# Substitutions in a nanobody designed against a streptococcal PRD domain-containing protein

Target, a PRD domain-containing protein from a Streptococcus species: MSRFHSPTIVNGETESSEVEETVKMTKIIQDITSIVRLYFSKEFDTESVYYYRFITHLKFFAQRIVSNTPFEGNEDDSLLDIIIKKYNKAYQCTEKIAEMIQKSYNFTLSDEEKMYLIIHVPRIMNASTK

Starting nanobody (VHH): QVKLEESGGGLVQAGGSLRLSCAASGRTDDIAIVGWFRQTPGKERELVAAILWLLGGTHYADSVKGRFTISRDNAKSTVYLQMNSLKPEDTAVYYCAARTYDNIGYYWGPGTQVTVSS

This is the structural model for those sequences.
């Protein structure tokens, strides 16, 4: 028994809430990765360090969505226009992800979060070009 | 986790050339893009040039196209800005900045002064 900030809530509800949160995070990650796979008509190389790093960051991103904790960092988008031009397919993919997240989870991606996706997707998808 | 340090600034006469260096240390394998920015007193910082790490694509501000060239040396984890046909209007503090894959935001160098005299 470790809950002190919500004294009326039983441990079962707390554990059920943690399980529900984990299920939500898993679905968010699956929805994002499905969009990427479909958009590029490619599967991930799940043995790649790039895949592992991408999934790790998606877990933090999913946690922010589930917690409804928007990114509060200082947004500097001085390079965003360049990245959009040079990584245009990844940008278009990222816009579809942003649309899905807004519709399914009522959460607005920041430009910083979008830039993160735009730079990661080309690296992951290029890993399959050998 | 990435540290950047600029060098190569100084005083040069109009029409001259300088080569700036941005040396990166730390987790340099995590760099995704490097940009050169410049700032004059009382004005906002402006992008001068950028280089994409993965594909090597480059970008230049209109005011420097044809005069400046950005390049990199992968073995030294260093990005260069070759500045030719310098004008007094190029006088500024020049900063390099890196965006990495693993962190949101930018790592900035401390800057190097470039002064172009008539």
């Amino acid at each position: 028994m470790s809950r002190f900030h919500s004294p009326t809530i039983v441990n079962g509800e707390t554990e059920s809430s943690e399980v529900e949160e984990t299920v939500k995070m898993t679905k968010i990650i699956q929805d994002i990765t499905s969009i990427v796979r479909l958009y590029f008509s490619k599967e991930f190389d799940t043995e790649s360090v790039y895949y592992y790093r991408f999934i790790t960051h998606l877990k933090f991103f999913a946690q922010r969505i589930v917690s409804n904790t928007p990114f509060e960092g200082n947004e500097d988008d001085s390079l965003l226009d360049i990245i959009i031009k040079k990584y245009n397919k990844a940008y278009q993919c990222t816009e579809k992800i942003a649309e899905m997240i807004q519709k399914s989870y009522n959460f607005t991606l920041s430009d910083e979060e979008k830039m993160y996706l735009i730079i990661h997707v080309p690296r992951i998808m290029n890993a399959s070009t050998k | 986790q990435v540290k950047l340090e600029e060098s190569g600034g100084g005083l040069v006469q109009a029409g001259g050339s300088l080569r700036l260096s941005c040396a990166a240390s730390g987790r340099t394998d995590d760099i995704a893009i490097v940009g050169w920015f410049r700032q004059t007193p009382g004005k906002e910082r402006e992008l001068v040039a950028a280089i994409l790490w993965l594909l090597g694509g480059t970008h230049y501000a209109d005011s420097v196209k044809g005069r400046f060239t950005i390049s990199r040396d992968n073995a030294k984890s260093t990005v260069y800005l070759q500045m030719n046909s310098l004008k007094p209007e190029d006088t500024a503090v020049y900063y390099c900045a890196a965006r990495t894959y693993d962190n949101i935001g930018y790592y900035w160098g401390p800057g190097t002064q470039v002064t172009v005299s008539s």

The target's site was mostly helical. It offered a hydrophobic patch (L79, I82, I83) beside K86 and Y87, and a stretch from E112 to N126 that mixed charged and nonpolar side chains. The starting nanobody covered the patch with I33, F37, L47, H59 and Y106, and met the stretch with L54, R99, Y101 and I104. Numbering is sequential along each chain, without an antibody scheme.

All structures, and the effects of all sequence changes, were computed rather than measured. Each round made substitutions in the reference, the best nanobody up to that point.

## Round 1: L54H

For L54H, the model expected binding to fall sharply, and the starting design remained the reference. In CDR2, L54 had rested against target P122 and R123. The variant could not be placed reliably, but a polar imidazole plausibly suited the proline ring and arginine stem less well than leucine.

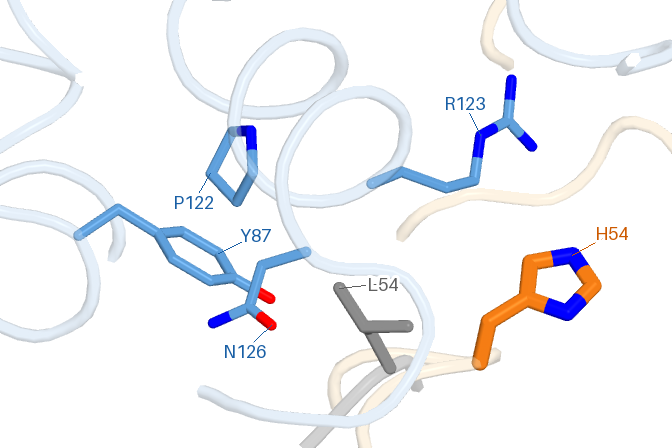
L54H near target P122 and R123, with the old side chain gray, the new one orange and target residues blue. Dashes in these pictures mark polar contacts in a single prediction; the text follows the consensus of the predictions, so the two can differ.

## Round 2: A32P, I104A and Y106F

Scoring A32P, I104A and Y106F together suggested much poorer binding, and they were discarded. A32 in CDR1 had grazed target I119, while in CDR3, I104 had lain against target F71 and E112, and Y106 against D76 and L79. No dependable complex emerged. A constrained backbone, lost bulk or the missing hydroxyl could each have contributed.

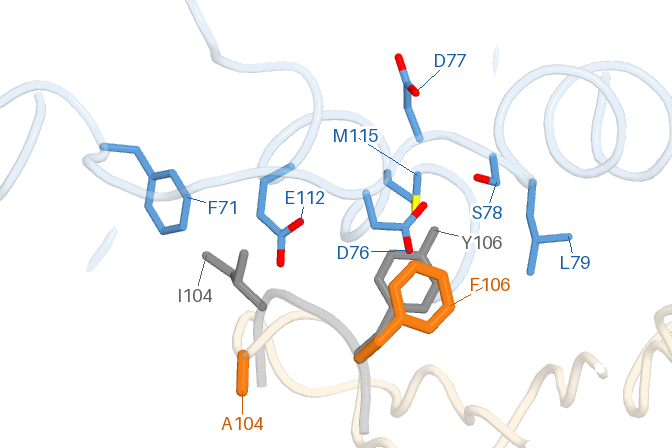
Y106F and I104A near target F71, D76, L79 and E112.

## Round 3: R99N, Y101Q and Y106S

There was reason to expect far weaker binding from R99N, Y101Q and Y106S, so the reference stood. R99 had formed a salt bridge with target E112, and Y101 had lain across target I119, H120 and R123. The variant's position was uncertain. Exchanging two CDR3 rings for smaller polar groups may have left too little surface to bury.

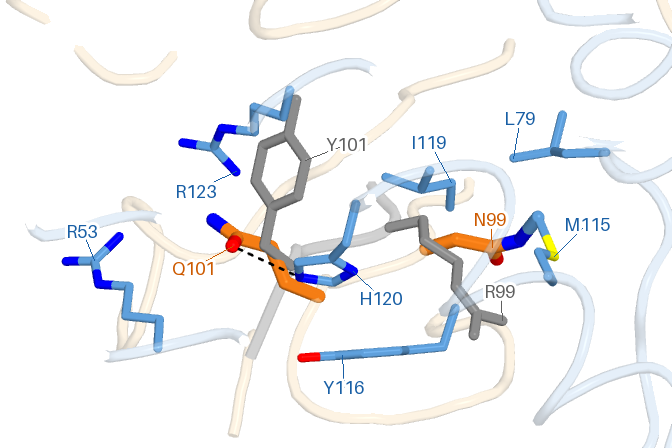
Y101Q and R99N near target M115, I119, H120 and R123.

## Round 4: L52F

The L52F variant showed better predicted binding and became the reference. Leucine at this CDR2 position had touched target K86 and Y87. Phenylalanine kept both and also reached I82 and I83, so the larger ring probably filled the edge of the hydrophobic patch more completely.

Neighbouring contacts adjusted. The backbone hydrogen bond to target K86 passed from binder T58 to G56, L55 took over target P122 from L54, and L54 gained target Y50. Binder D102 lost its hydrogen bond to target H57.

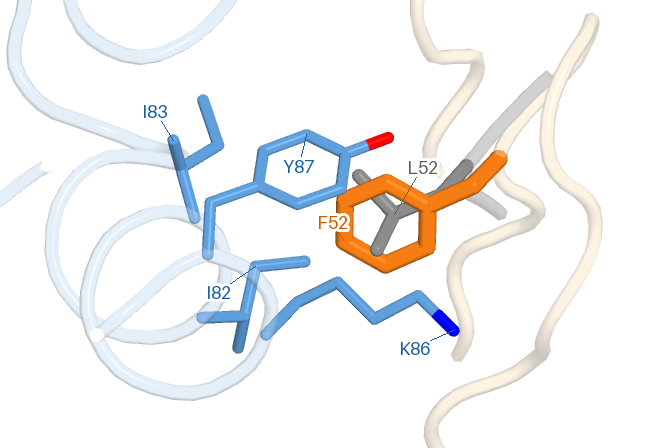
L52F beside target I82, I83, K86 and Y87.

## Round 5: L55I

For L55I, the model expected binding to fall, and it was dropped. L55 in CDR2 had spanned target Y87, P122 and N126, whereas isoleucine met only K86 and Y87. Binder L54 also lost target Y50, and W108 lost a hydrogen bond to target D76. The earlier branch point of isoleucine may have cost reach without supplying a polar interaction in return.

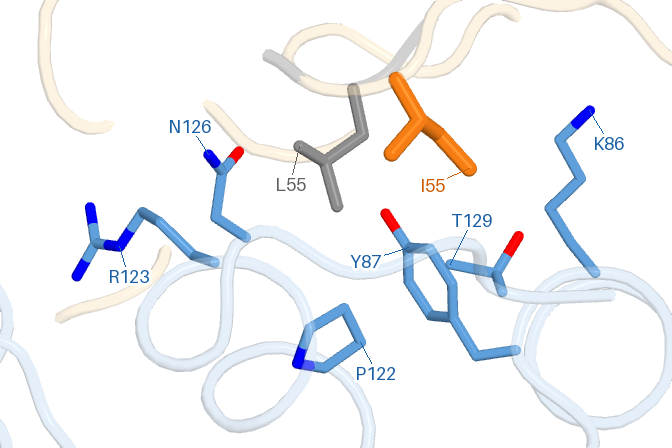
L55I among target K86, Y87, P122 and N126.

## Round 6: N103K

Scoring N103K suggested essentially unchanged binding, and asparagine was retained. N103 in CDR3 had no consistent partner. The variant gained a backbone hydrogen bond to target Y116 but lost the bond between binder W108 and target D76. The new charge found no partner, which may explain its small effect.

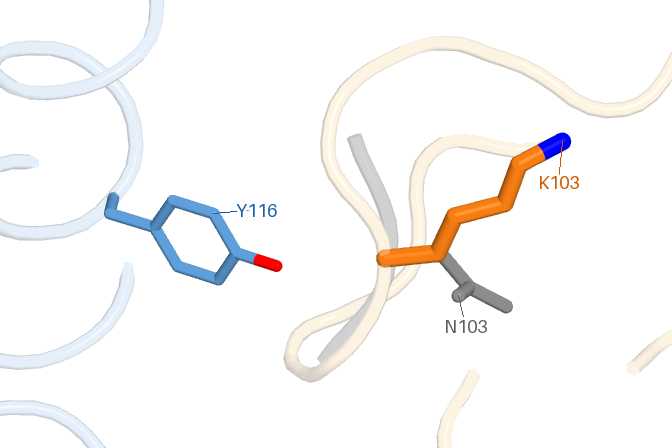
N103K beside target Y116.

## Round 7: F52Y, T100R and G105S

There was reason to expect much weaker binding with F52Y, T100R and G105S, and none was kept. In CDR3, T100 had only brushed target I119, and G105 target N74 and E112. With no trustworthy complex, the cause stayed open. A hydroxyl on F52 may have been unwelcome near the target's isoleucines, or the larger CDR3 residues may have crowded the interface.

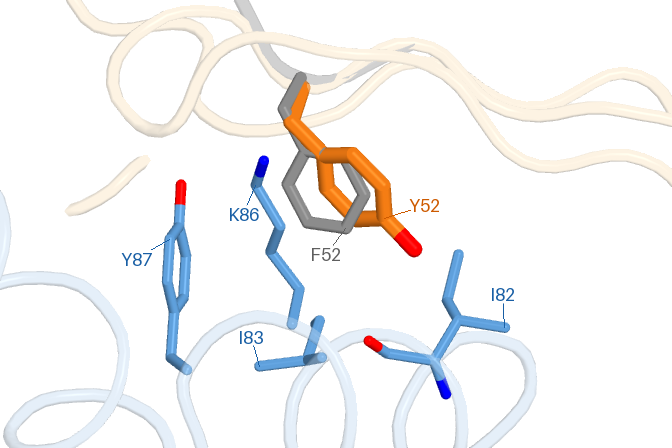
F52Y laid onto the earlier design's pose, beside target I82, I83, K86 and Y87.

## Round 8: G35W, Y101D and I104W

The variant carrying G35W, Y101D and I104W showed far poorer predicted binding and was set aside. W35 in CDR1 pressed on target L79, which glycine had hardly reached. D101 formed a salt bridge with target R123 and a hydrogen bond with H120, but gave up I119. W104 left target F71 and spread over E112, M115, Y116, I119 and H120.

The nanobody shifted, and its I33 and F37 lost target I83 and L79, respectively. The added bulk may have displaced it from the hydrophobic patch, outweighing the new contacts.

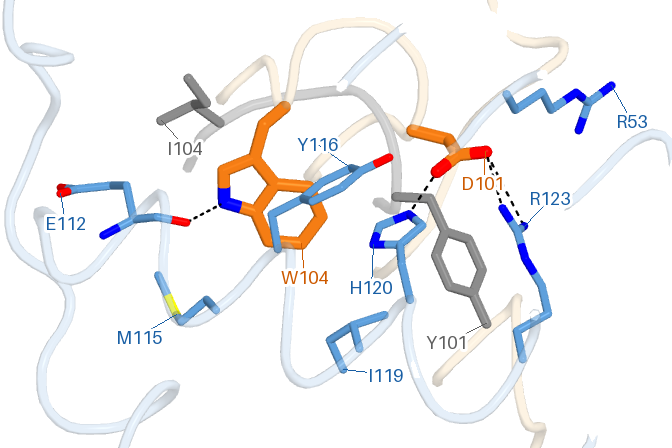
I104W and Y101D near target E112, Y116, I119, H120 and R123.

## Round 9: A50D, L54F and Y106N

For A50D, L54F and Y106N, the model expected binding to fall steeply, leaving the reference in place. Binder A50 in CDR2 had sat just at the edge of target L79 and I82, an unpromising environment for a carboxylate. The other substitutions enlarged L54 beside target R123 and removed Y106, which both covered target L79 and hydrogen-bonded to its backbone. No reliable pose was available to separate these effects.

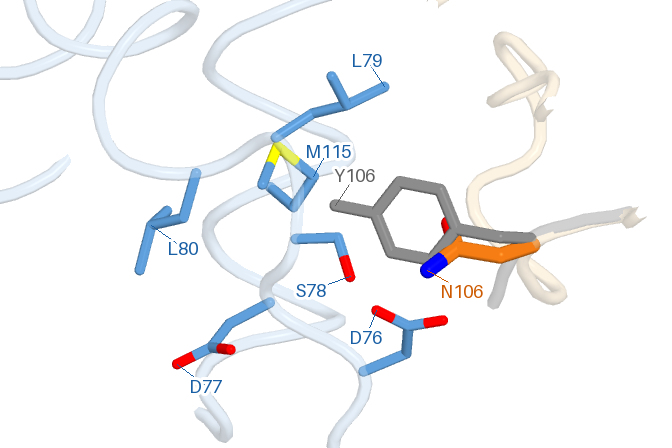
Y106N laid onto the earlier design's pose, near target D76, L79 and M115.

## Round 10: A32V

Scoring A32V suggested about the same binding, and it was not adopted. Valine turned alanine's glancing contact with target I119 into closer packing. Binder L55 gained target K86 but lost P122, while L54 lost target Y50 and R123. The gain in CDR1 may have been offset in CDR2.

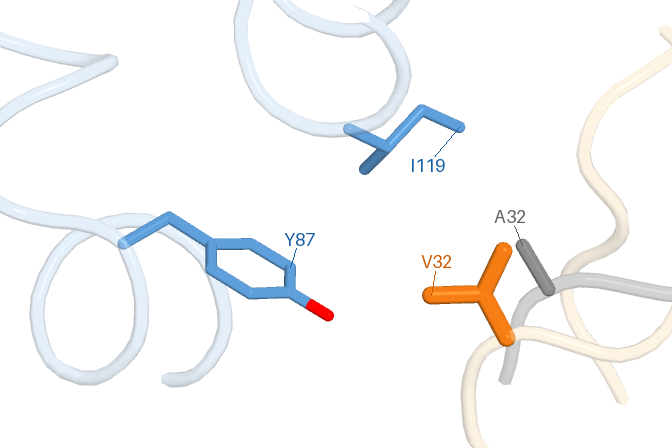
A32V near target Y87 and I119.

## Round 11: A50G, L55M and Y101R

There was reason to expect far weaker binding from A50G, L55M and Y101R, which were discarded. The variant had no well-defined placement. Arginine at 101 would have brought a positive charge close to target R123, while the other substitutions removed a methyl group near target L79 and put a more flexible chain beside Y87.

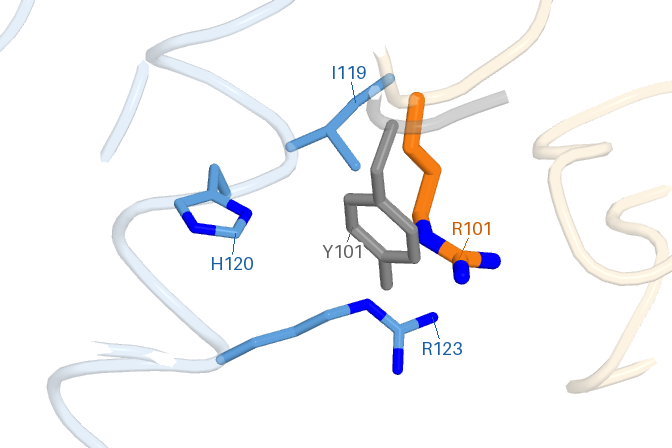
Y101R near target I119, H120 and R123.

## Round 12: F52P, Y101G and G105S

The F52P, Y101G and G105S variant showed much poorer predicted binding, and the reference stood. Its arrangement on the target was unresolved. It lacked both the aromatic ring against target I82 and I83 and the one against I119 and H120, so both parts of the interface were probably undermined.

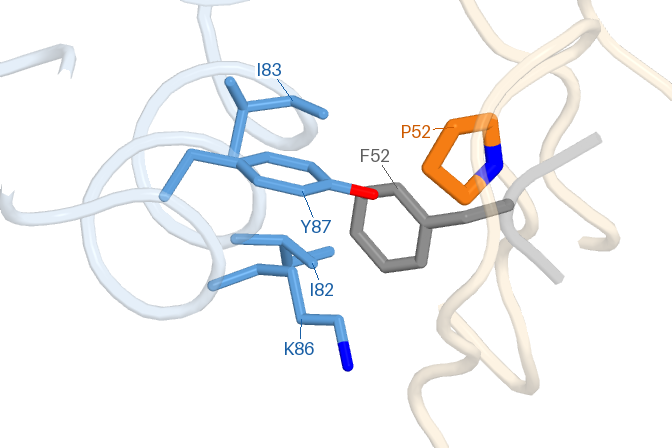
F52P beside target I82, I83, K86 and Y87.

## Round 13: R99K, Y101L and D102E

For R99K, Y101L and D102E, the model expected a large fall in binding, and they were rejected. K99 lost the salt bridge to target E112 and lay against L79, M115 and I119. L101 kept target H120 and R123 but lost I119. E102 formed a salt bridge with target R53, which aspartate had scarcely touched, and binder D30 gained one too.

Meanwhile, binder I33, F37 and F52 lost target L79, S78 and I83, respectively. The new charge pairs apparently could not compensate for looser packing.

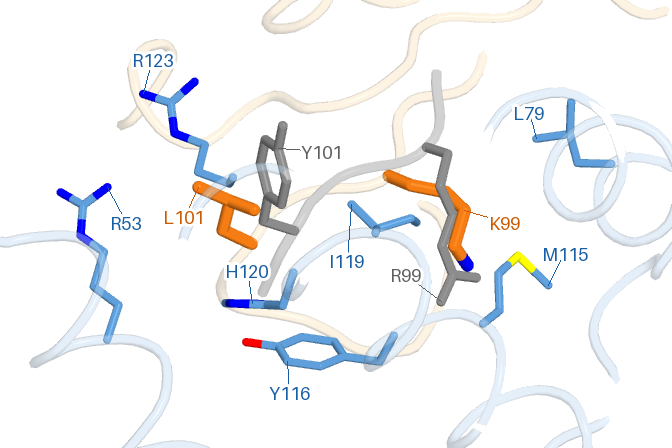
Y101L and R99K near target L79, M115, I119, H120 and R123.

## Round 14: L55I, H59F and Y106H

Scoring L55I, H59F and Y106H suggested far poorer binding, and none was carried forward. I55 retained only target Y87, and F59 touched target I82 as histidine had. H106 stayed on target L79 but lost the hydrogen bond to its backbone and the contact with D76. Binder F52 also lost target I83. L55I had been unfavourable alone, and the smaller ring at 106 may have deepened the loss.

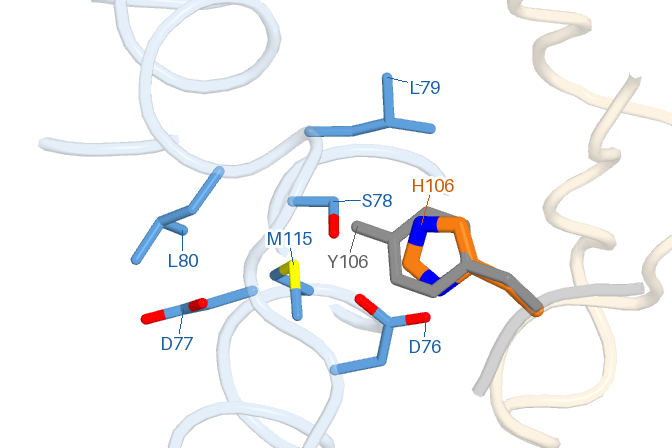
Y106H near target D76, L79 and M115.

## Round 15: W53I, L55D and R99A

There was reason to expect stronger binding from W53I, L55D and R99A, and this variant became the reference. Position 53 in CDR2 had no lasting target contact with either side chain. D55 exchanged leucine's packing on target Y87, P122 and N126 for a salt bridge with K86. A99 gave up the salt bridge with target E112 and only skimmed L79 and M115. Binder L54 regained target P122 but lost target Y50, and G56 lost its bond to target K86.

Pairing with K86 was a plausible benefit, although no substitution could be credited individually. The bridge to E112 was evidently dispensable in this combination.

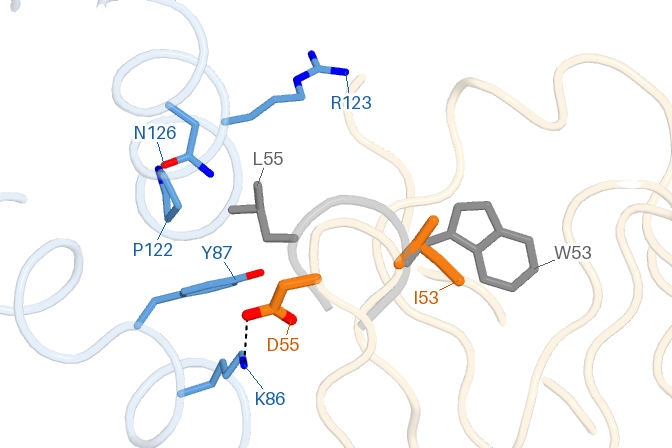
L55D and W53I near target K86, Y87 and P122.

## Round 16: F52L, G57A and Y101W

The F52L, G57A and Y101W variant showed far poorer predicted binding and was not kept. L52 no longer reached target I82 and I83, A57 in CDR2 moved into contact with target K86, and W101 reproduced tyrosine's contacts. Binder T58 regained its backbone bond to K86, but the D55 salt bridge disappeared, and I33 and F37 lost target L79 and S78, respectively. Given round 4, removing phenylalanine probably contributed.

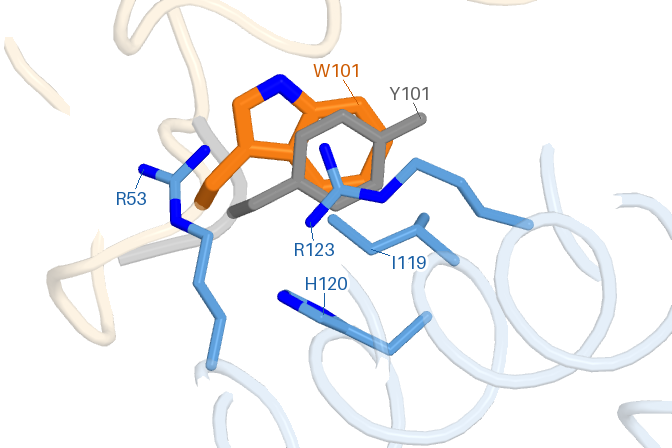
Y101W near target I119, H120 and R123.

## The resulting nanobody

The best design came from round 15 and carried L52F, W53I, L55D and R99A. Its interface was modelled with confidence, and its predicted binding was far better than that of the starting design.

Final sequence: QVKLEESGGGLVQAGGSLRLSCAASGRTDDIAIVGWFRQTPGKERELVAAIFILDGGTHYADSVKGRFTISRDNAKSTVYLQMNSLKPEDTAVYYCAAATYDNIGYYWGPGTQVTVSS

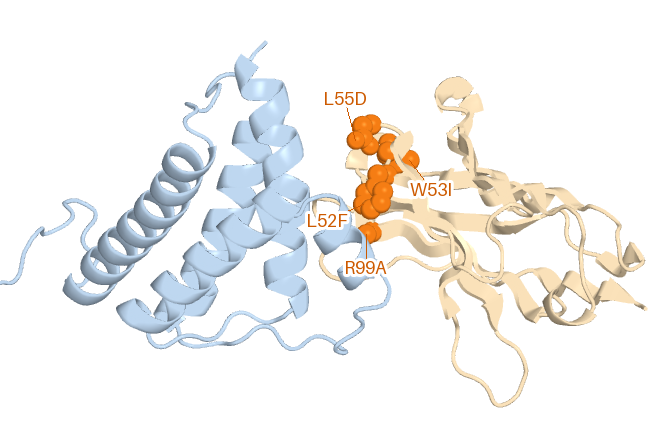
The final complex, with the target pale blue, the binder pale orange and side chains differing from the start as orange spheres.

## What the predictions favoured

The predictions favoured close coverage of target L79, I82 and I83 by binder I33, F37, L47, H59 and, most clearly, phenylalanine at 52. Aspartate at 55 beside target K86 and alanine at 99 were favoured as a group with I53. Leucine at 54 suited target P122 and R123, and binder D29 retained its salt bridge with target R53.

In CDR3, the preferred arrangement kept tyrosine at 101 against target I119, H120 and R123, isoleucine at 104 against F71, E112 and Y116, and tyrosine at 106 against D76, L79 and M115. Every variant that replaced one of these ranked far lower, although none was changed alone.

The predictions argued against histidine at 54 and isoleucine at 55 and, less directly, against removing the interface's aromatic rings or adding bulk that displaced the nanobody. New salt bridges did not rescue variants that loosened their hold on the hydrophobic patch.